Engineer: The target is a SHOCT domain-containing protein from Liquorilactobacillus: MGLMDKIKESIKAEEEKAQEKIKIERENKKFQAELAKEFPKNEKKLNSYLKYNDSLKAFGINLLFGIPGKIIKYEDLSSFELQQDGETITKGGLGRAIVFGAATGGIGAIVGGITGKKSASSVNTETKIKVVSKSETANVSYIIFNQKKLKKNSNTYKQIAIEVDKTLAFLQNVIDEQSKEMNVEKVGNPSSVADEIKKFKELADSGVITQEEFEAKKKQLLGL

The starting design is a 63-residue minibinder: MSKFDGLTDEDREELFEELMDLVRGRVEAQGLSDYAEEAVREKLEKMDGDELAEALYKFLEQQ

Structure prediction before any mutation:
């Protein structure tokens, strides 16, 4: 007598799980559609691969014609990972002290790491960034920079390497800024702000970012 | 080369479906959201055959 009751309870539990999953998926789709409607109103272009909207605190992975194929809130970005030809090159994320691409990716170093002869191959066949977000479904997406045979000494590859560096810097800055908002200190440390300004000045002096980009970031760091 | 001369309504529809197949493949490969296919579909539906042919060419160039 208890066996049939146990079977009925198990079937009912499976049906409830399936209905809850469908409900969550519908809610997520509706949320993405609402974001997609608002995103273009204040969008800014980082490059051909990524747009962002600071009013929504979200970025979009471009699909075609500048249409974002997925919109990720800054607070939902968990981690990211540069992958090249099936290998992990560098990782970023909350609490990560080392971004290998960034350590080798100052001017020349990121270009050298992508265009240099450290690997056995002179050809790149795939370059992408894996993006991990906080979601109950579909929490992994990719920014694809290259999927075809491309010589590492080509101008096309060198331009891709620059855009990869910009994208990595953007993603890590999103994570770092979200971390600061969660761990707000009452009195700003003047030497800490000055140290960050020095870092961006060095990037501008070396040509990784423009002087205009540096001035915009400097204003942001000073709260102007 | 005549480029896109002589495209019929059937040719346009074939280009549209080919491009949508490629878009669906990229949405899956990149792990993009379910709305992405529909957003692109809406844009492509407004294009004529010449525009779709150029869009398909550009899509294939980005591979």
């Amino acid at each position: 007598m208890g066996l049939m009751d146990k079977i009925k309870e198990s079937i009912k539990a499976e049906e409830e799980k399936a209905q809850e999953k469908i409900k969550i998926e519908r809610e997520n789709k509706k949320f993405q559609a609402e974001l997609a409607k608002e995103f273009p109103k204040n969008e800014k272009k980082l490059n051909s691969y990524l747009k962002y909207n600071d009013s929504l605190k979200a970025f979009g992975i471009n699909l075609l014609f500048g249409i974002p194929g997925k919109i990720i809130k800054y607070e939902d970005l968990s981690s990211f990972e540069l992958q090249q030809d099936g290998e992990t090159i560098t990782k970023g994320g909350l609490g990560r002290a080392i971004v290998f691409g960034a350590a080798t990716g100052g001017i020349g170093a990121i270009v050298g790491g992508i265009t240099g002869k450290k690997s056995a191959s002179s050809v790149n066949t795939e370059t992408k960034i894996k993006v991990v977000s906080k979601s109950e479904t579909a929490n992994v997406s990719y920014i694809i920079f290259n999927q075809k045979k491309l010589k590492k000494n080509s101008n096309t590859y060198k331009q891709i390497a620059i855009e990869v560096d910009k994208t990595l810097a953007f993603l890590q800055n999103v994570i770092d800024e979200q971390s600061k908002e969660m761990n707000v200190e009452k009195v700003g440390n003047p030497s800490s702000v000055a140290d960050e300004i020095k870092k961006f000045k060095e990037l501008a002096d070396s040509g990784v970012i423009t002087q205009e980009e540096f001035e915009a970031k400097k204003k942001q760091l000073l709260g102007l | 080369m005549s480029k896109f001369d002589g495209l019929t309504d059937e040719d346009r529809e074939e280009l549209f479906e080919e491009l949508m197949d490629l878009v669906r493949g990229r949405v899956e490969a990149q792990g993009l959201s379910d709305y992405a296919e529909e957003a692109v579909r809406e844009k492509l539906e407004k294009m004529d055959g010449d525009e779709l042919a150029e869009a398909l060419y550009k899509f294939l160039e980005q591979q």

How does it sit?

Analyst: Its three helices gather around a hydrophobic stretch of the target: Ile61, Leu63, Leu64, Phe65 and Ile67. Binder Gln30 and Ser33 make backbone hydrogen bonds to target Tyr142 and Gly69, respectively. All structures and binding changes here are computed, not measured.

Engineer: Binder Asp34 and Ala36, in helix 2, touch target Lys29 and Gly69, respectively. How does D34N/A36M alter the interaction?

Analyst: Its predicted strength is about the same. Met36 adds target Leu64, Ile67 and Pro68, but the binder shifts and loses its backbone pairing with target Tyr142. Gains and losses may cancel.

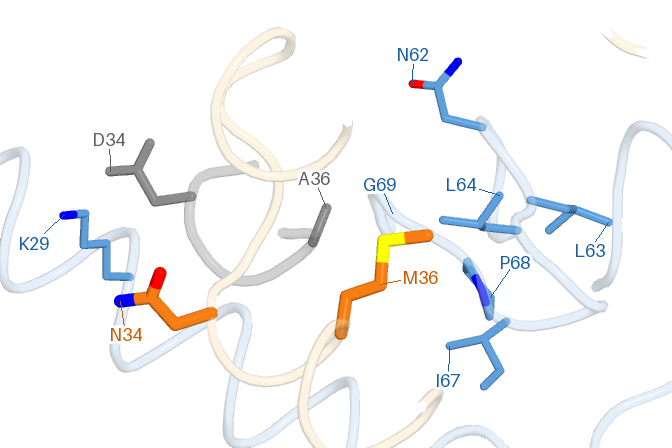
D34N/A36M near target Lys29, Ile67 and Gly69, with old side chains gray, new ones orange and target residues blue. In every panel, a dashed line is a polar contact in that particular model; the text follows the consensus of the predictions, so the two can differ.

Engineer: Binder Gln62, in helix 3, grazes target Leu64. Is Q62S bad news?

Analyst: Neither good nor bad, by prediction. Serine makes no lasting contact, suggesting the original touch matters little.

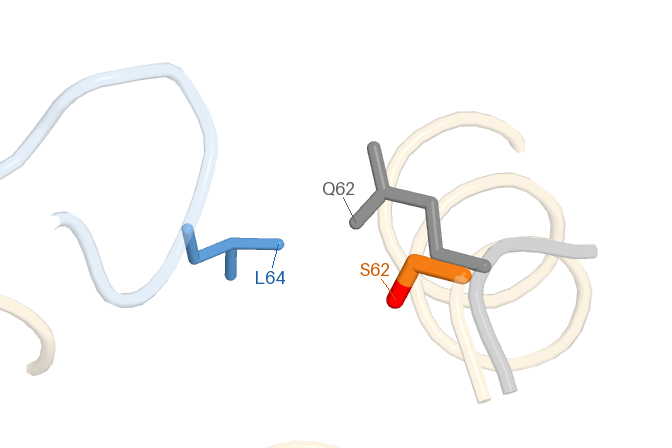
Q62S beside target Leu64.

Engineer: Nearby, binder Phe59 rests on target Leu64. After F59K, is binding more or less avid?

Analyst: Neither, as modelled. Lysine meets target Phe65 instead, its hydrocarbon stem perhaps standing in for the ring.

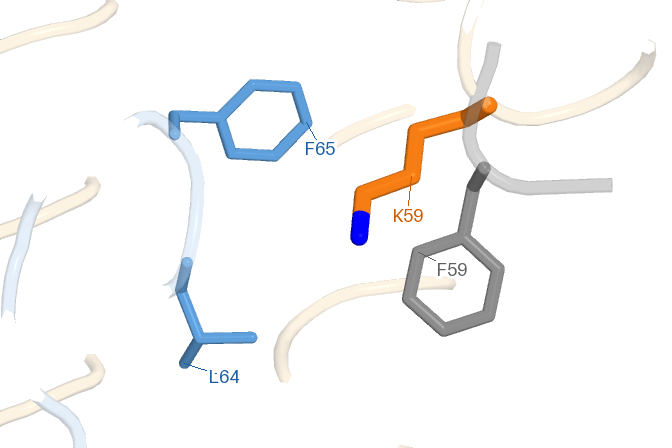
F59K with target Leu64 and Phe65.

Engineer: Binder loop residue Leu32 contacts target Ile61, Leu63 and Gly69, while binder Tyr35 lies against target Gln32 and Ala36. What is your estimate for L32K/Y35S?

Analyst: It is predicted to impair binding, with no reliable placement for the binder. Charge in a greasy site or loss of the aromatic ring could be responsible; this trial cannot separate them.

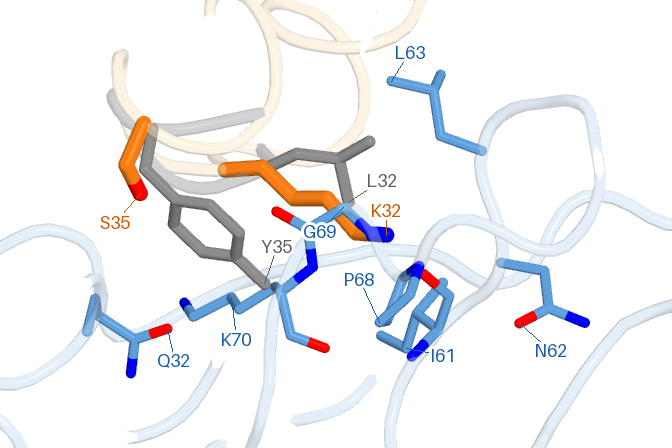
L32K/Y35S laid onto the earlier pose, near target Gln32, Ile61 and Leu63.

Engineer: Binder Arg26, in helix 1, leans on target Leu63, and the binder's loop Gly31 skims target Lys70, Val140 and Ser141. What does R26L/G31F do?

Analyst: It leaves predicted binding essentially unaltered. Phe31 contacts target Asn62 and forms a backbone hydrogen bond there, but the binder moves and gives up its bonds to target Tyr142, probably an even trade.

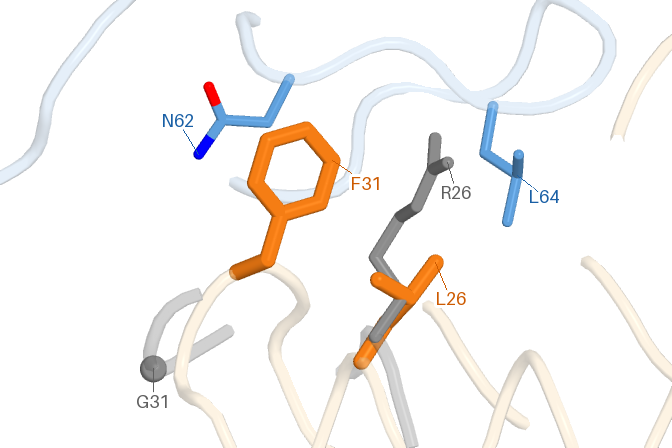
R26L/G31F near target Asn62 and Leu64, with the old binder laid onto the new pose.

Engineer: Binder Val23, in helix 1, only brushes target Leu63 and Leu64. Is V23Q bad news?

Analyst: Yes, predicted binding weakens, and no dependable arrangement emerges. A longer, polar side chain may fit poorly beside those leucines or disturb the binder's own packing.

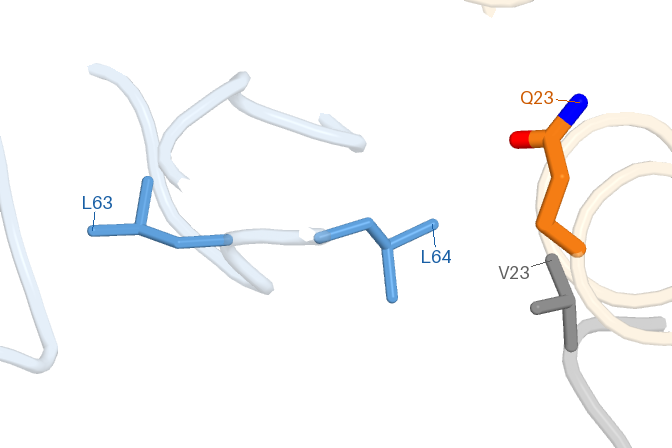
V23Q beside target Leu63 and Leu64.

Engineer: Y35R replaces the helix 2 tyrosine lying on target Gln32 and Ala36. More avid or less?

Analyst: Less, by prediction, and the binder's position becomes uncertain. That target helix probably suits a flat ring better than a flexible, charged chain.

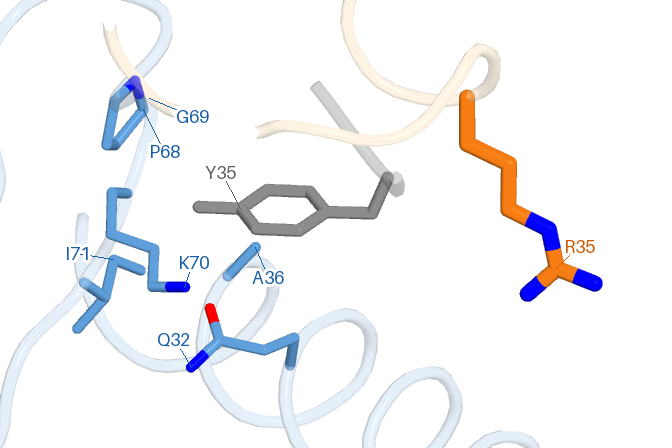
Y35R with target Gln32, Ala36 and Lys70.

Engineer: Binder Leu15, in helix 1, has no regular target contact. Does L15I improve, impair or maintain binding?

Analyst: It is expected to maintain it, so the starting design remains the current lead. Isoleucine also stays off the target, consistent with a conservative swap outside the interface.

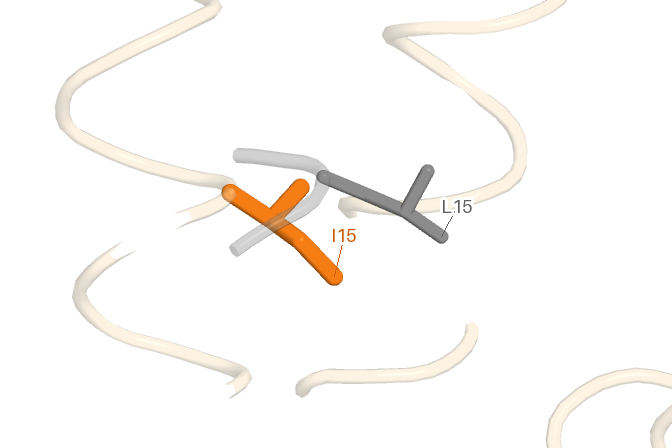
L15I, with no target residue close enough to draw.

Engineer: Binder Ala39, in helix 2, just reaches target Ile67. How does A39Q change the interaction?

Analyst: The predicted interaction is enhanced, and this becomes the current lead. Gln39 settles against target Ile67, and binder Val40 gains target Leu64. The longer side chain probably fills space that alanine leaves empty.

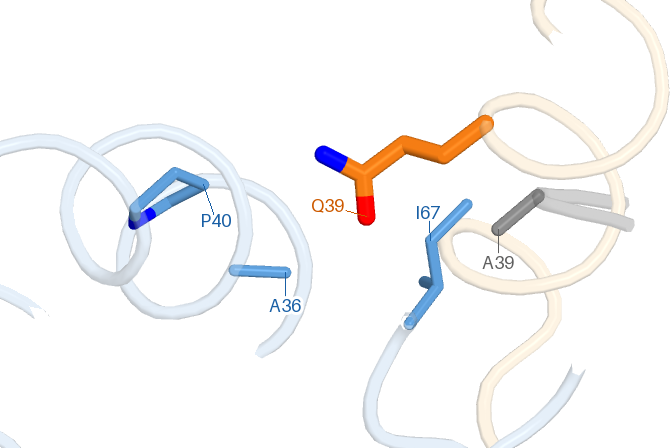
A39Q with target Ala36, Pro40 and Ile67.

Engineer: In this lead, binder Leu32 sits against target Gly69. Is L32R bad news?

Analyst: Yes, very bad for predicted binding, with no trustworthy placement. As with the earlier lysine, positive charge seems unwelcome beside the hydrophobic stretch and target Lys70.

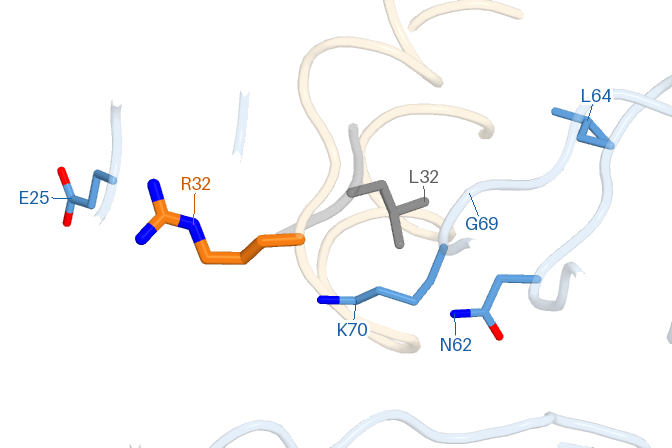
L32R near target Leu64, Gly69 and Lys70.

Engineer: Binder Leu19, in helix 1, makes no consistent target contact. Does L19F bind more or less avidly?

Analyst: More avidly, as modelled, so the swap is kept. Phe19 reaches target Leu64, the larger ring apparently bridging a gap to the hydrophobic patch.

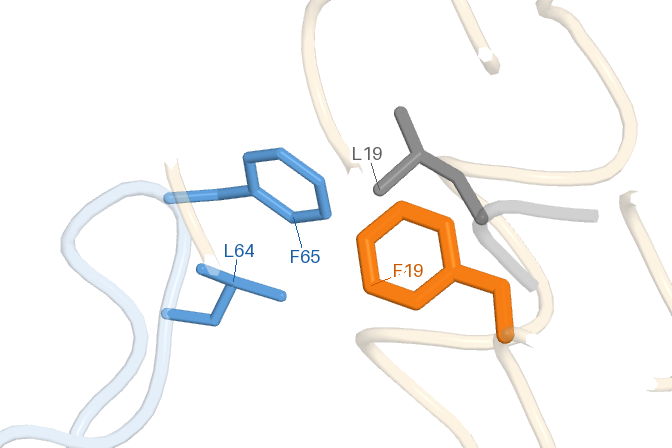
L19F with target Leu64 and Phe65.

Engineer: Binder Lys43, in helix 2, lies along target Phe65 and Ile67. What do you expect from K43G?

Analyst: Severely impaired binding is predicted, with no clear docking position. Glycine removes the long stem covering those residues and may also loosen the helix.

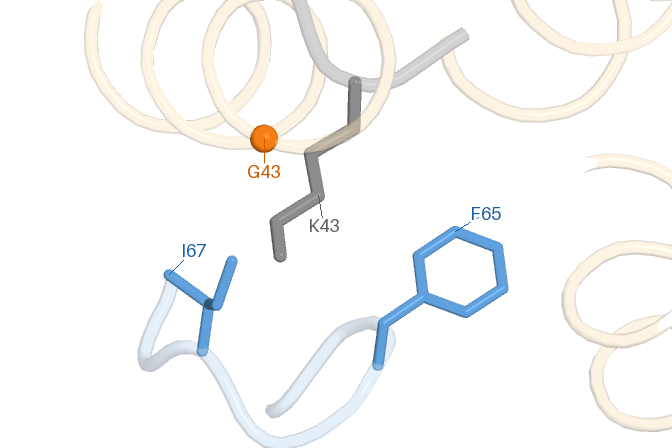
K43G beside target Phe65 and Ile67.

Engineer: In the same helix, binder Glu38 now forms a salt bridge with target Lys29. How does E38Y affect the interaction?

Analyst: It is greatly diminished in the prediction, and the binder cannot be placed reliably. Tyrosine lacks the negative charge that pairs with lysine, a plausible cause.

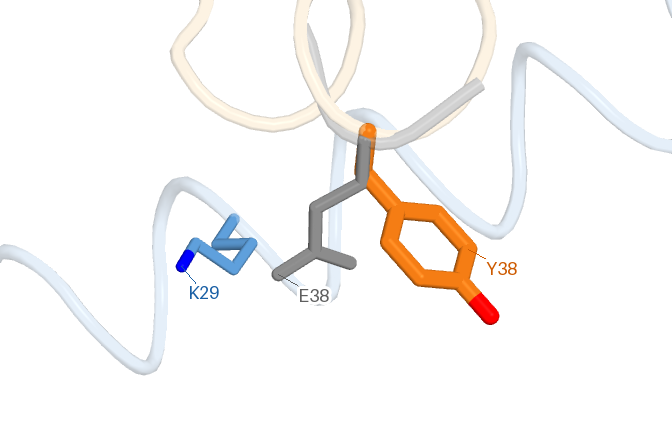
E38Y beside target Lys29.

Engineer: Binder Leu32 currently touches target Ile61, Leu63 and Gly69, while binder Lys58, in helix 3, stays off the target. Is L32F/K58D bad news?

Analyst: No, it is predicted to be good news, and both swaps join the current lead. Phe32 keeps those contacts and adds target Lys70, while Asp58 stays clear. The ring may fill the site better, but neither swap is tested alone.

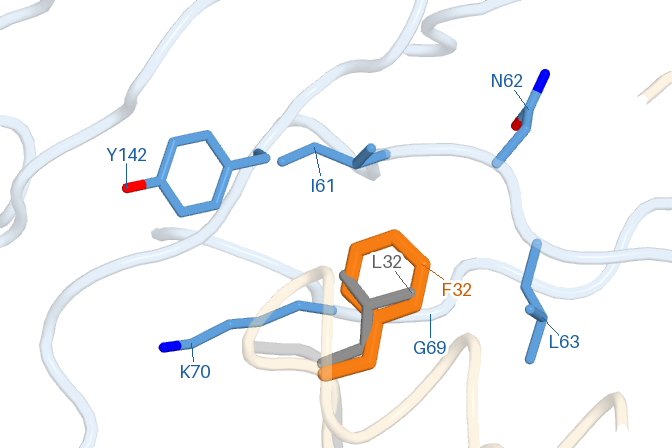
L32F among target Ile61, Leu63, Gly69 and Lys70.

Engineer: In helix 1, binder Glu17 has no stable target contact and binder Ala29 grazes target Tyr142. After E17D/A29L, is binding more or less avid?

Analyst: Far less, by prediction, with no convincing bound arrangement. The contacts do not explain this, and either swap could be responsible.

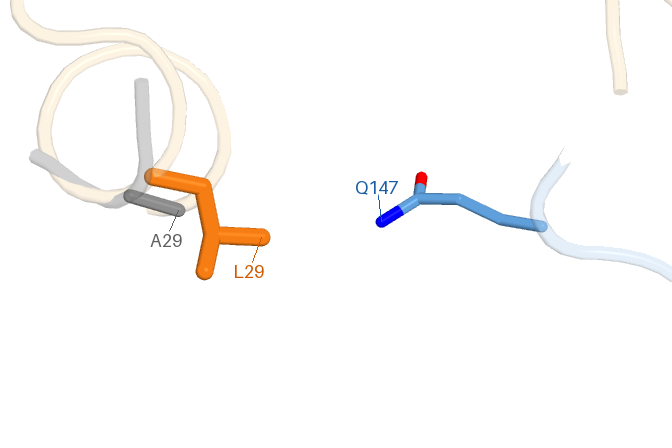
A29L laid onto the earlier pose, near target Gln147.

Engineer: Binder loop residue Ser33 touches target Gln32 and pairs backbones with target Gly69. Does S33M improve, impair or maintain binding?

Analyst: It is expected to impair it greatly. Met33 keeps both contacts and adds target Lys70 and Ile71, but the binder shifts. Its Phe19 leaves target Leu64, its Arg26 leaves target Leu63, and its Gln30 loses backbone pairing with target Tyr142. The extra bulk seems to gain local contact at the wider interface's expense.

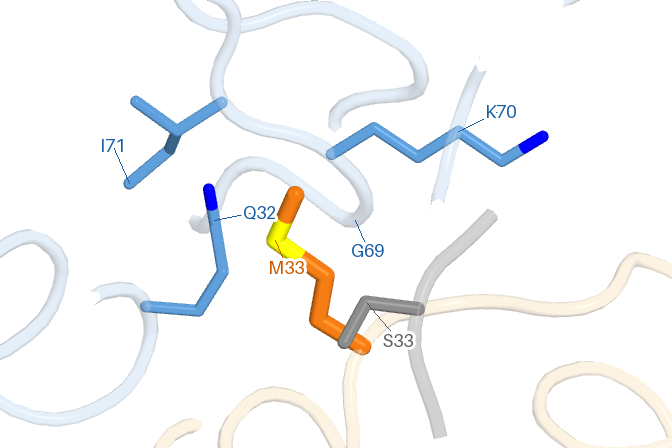
S33M with target Gln32, Gly69, Lys70 and Ile71.

Engineer: Binder Phe32 nestles among target Ile61, Leu63, Gly69 and Lys70. How does F32H alter the interaction?

Analyst: The predicted interaction is sharply diminished. His32 retains all but the lysine contact, and the binder gains some hydrogen bonds while losing one to target Tyr142. Leucine also lacks that lysine contact, so histidine's polarity is the likelier problem.

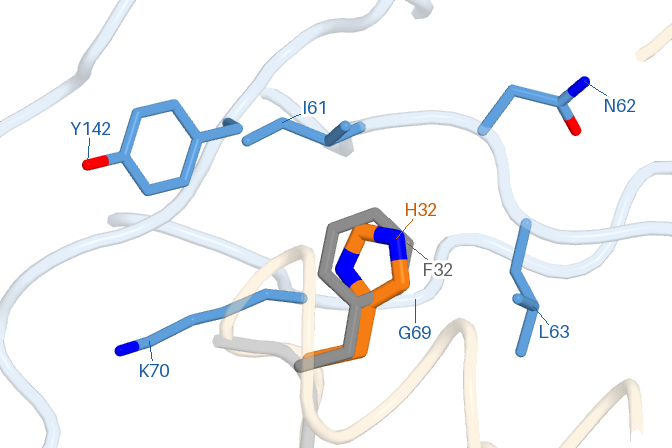
F32H among target Ile61, Leu63, Gly69 and Lys70.

Engineer: Which design comes out best?

Analyst: The one carrying L19F/L32F/A39Q/K58D, with a confidently modelled interface and far better predicted binding than the start: MSKFDGLTDEDREELFEEFMDLVRGRVEAQGFSDYAEEQVREKLEKMDGDELAEALYDFLEQQ

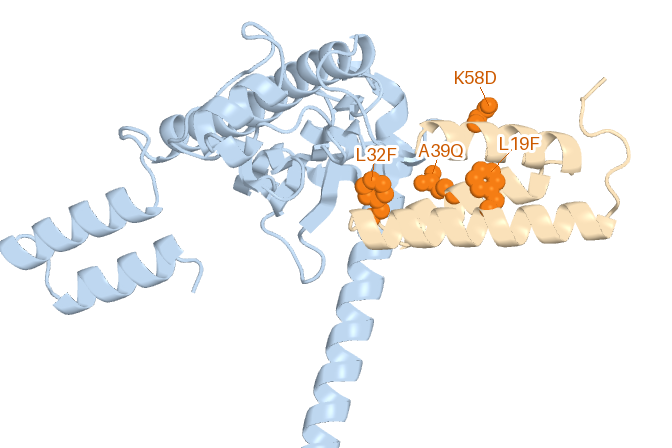
The whole final complex, with the target pale blue, the binder pale orange and side chains changed from the start as orange spheres.

Engineer: What does this target want from a binder?

Analyst: The predictions favor covering its hydrophobic stretch from Ile61 to Ile67. On the binder, that means large nonpolar side chains at 19 and 32, and long stems such as Gln39 and Lys43. Binder Val40, Leu44, Met47 and Ala55 complete the nonpolar surface around target Phe65.

At the edges, they favor an aromatic residue at binder position 35, an acid at 38 facing target Lys29, and a small residue at 33, with the backbone bonds to target Gly69 and Tyr142 preserved.

They disfavor polar or charged residues at binder position 32, glutamine at 23, glycine at 43 and the E17D/A29L pair. Added bulk is predicted to help where it reaches the hydrophobic patch without moving the binder, while swaps that shift it bring no net gain.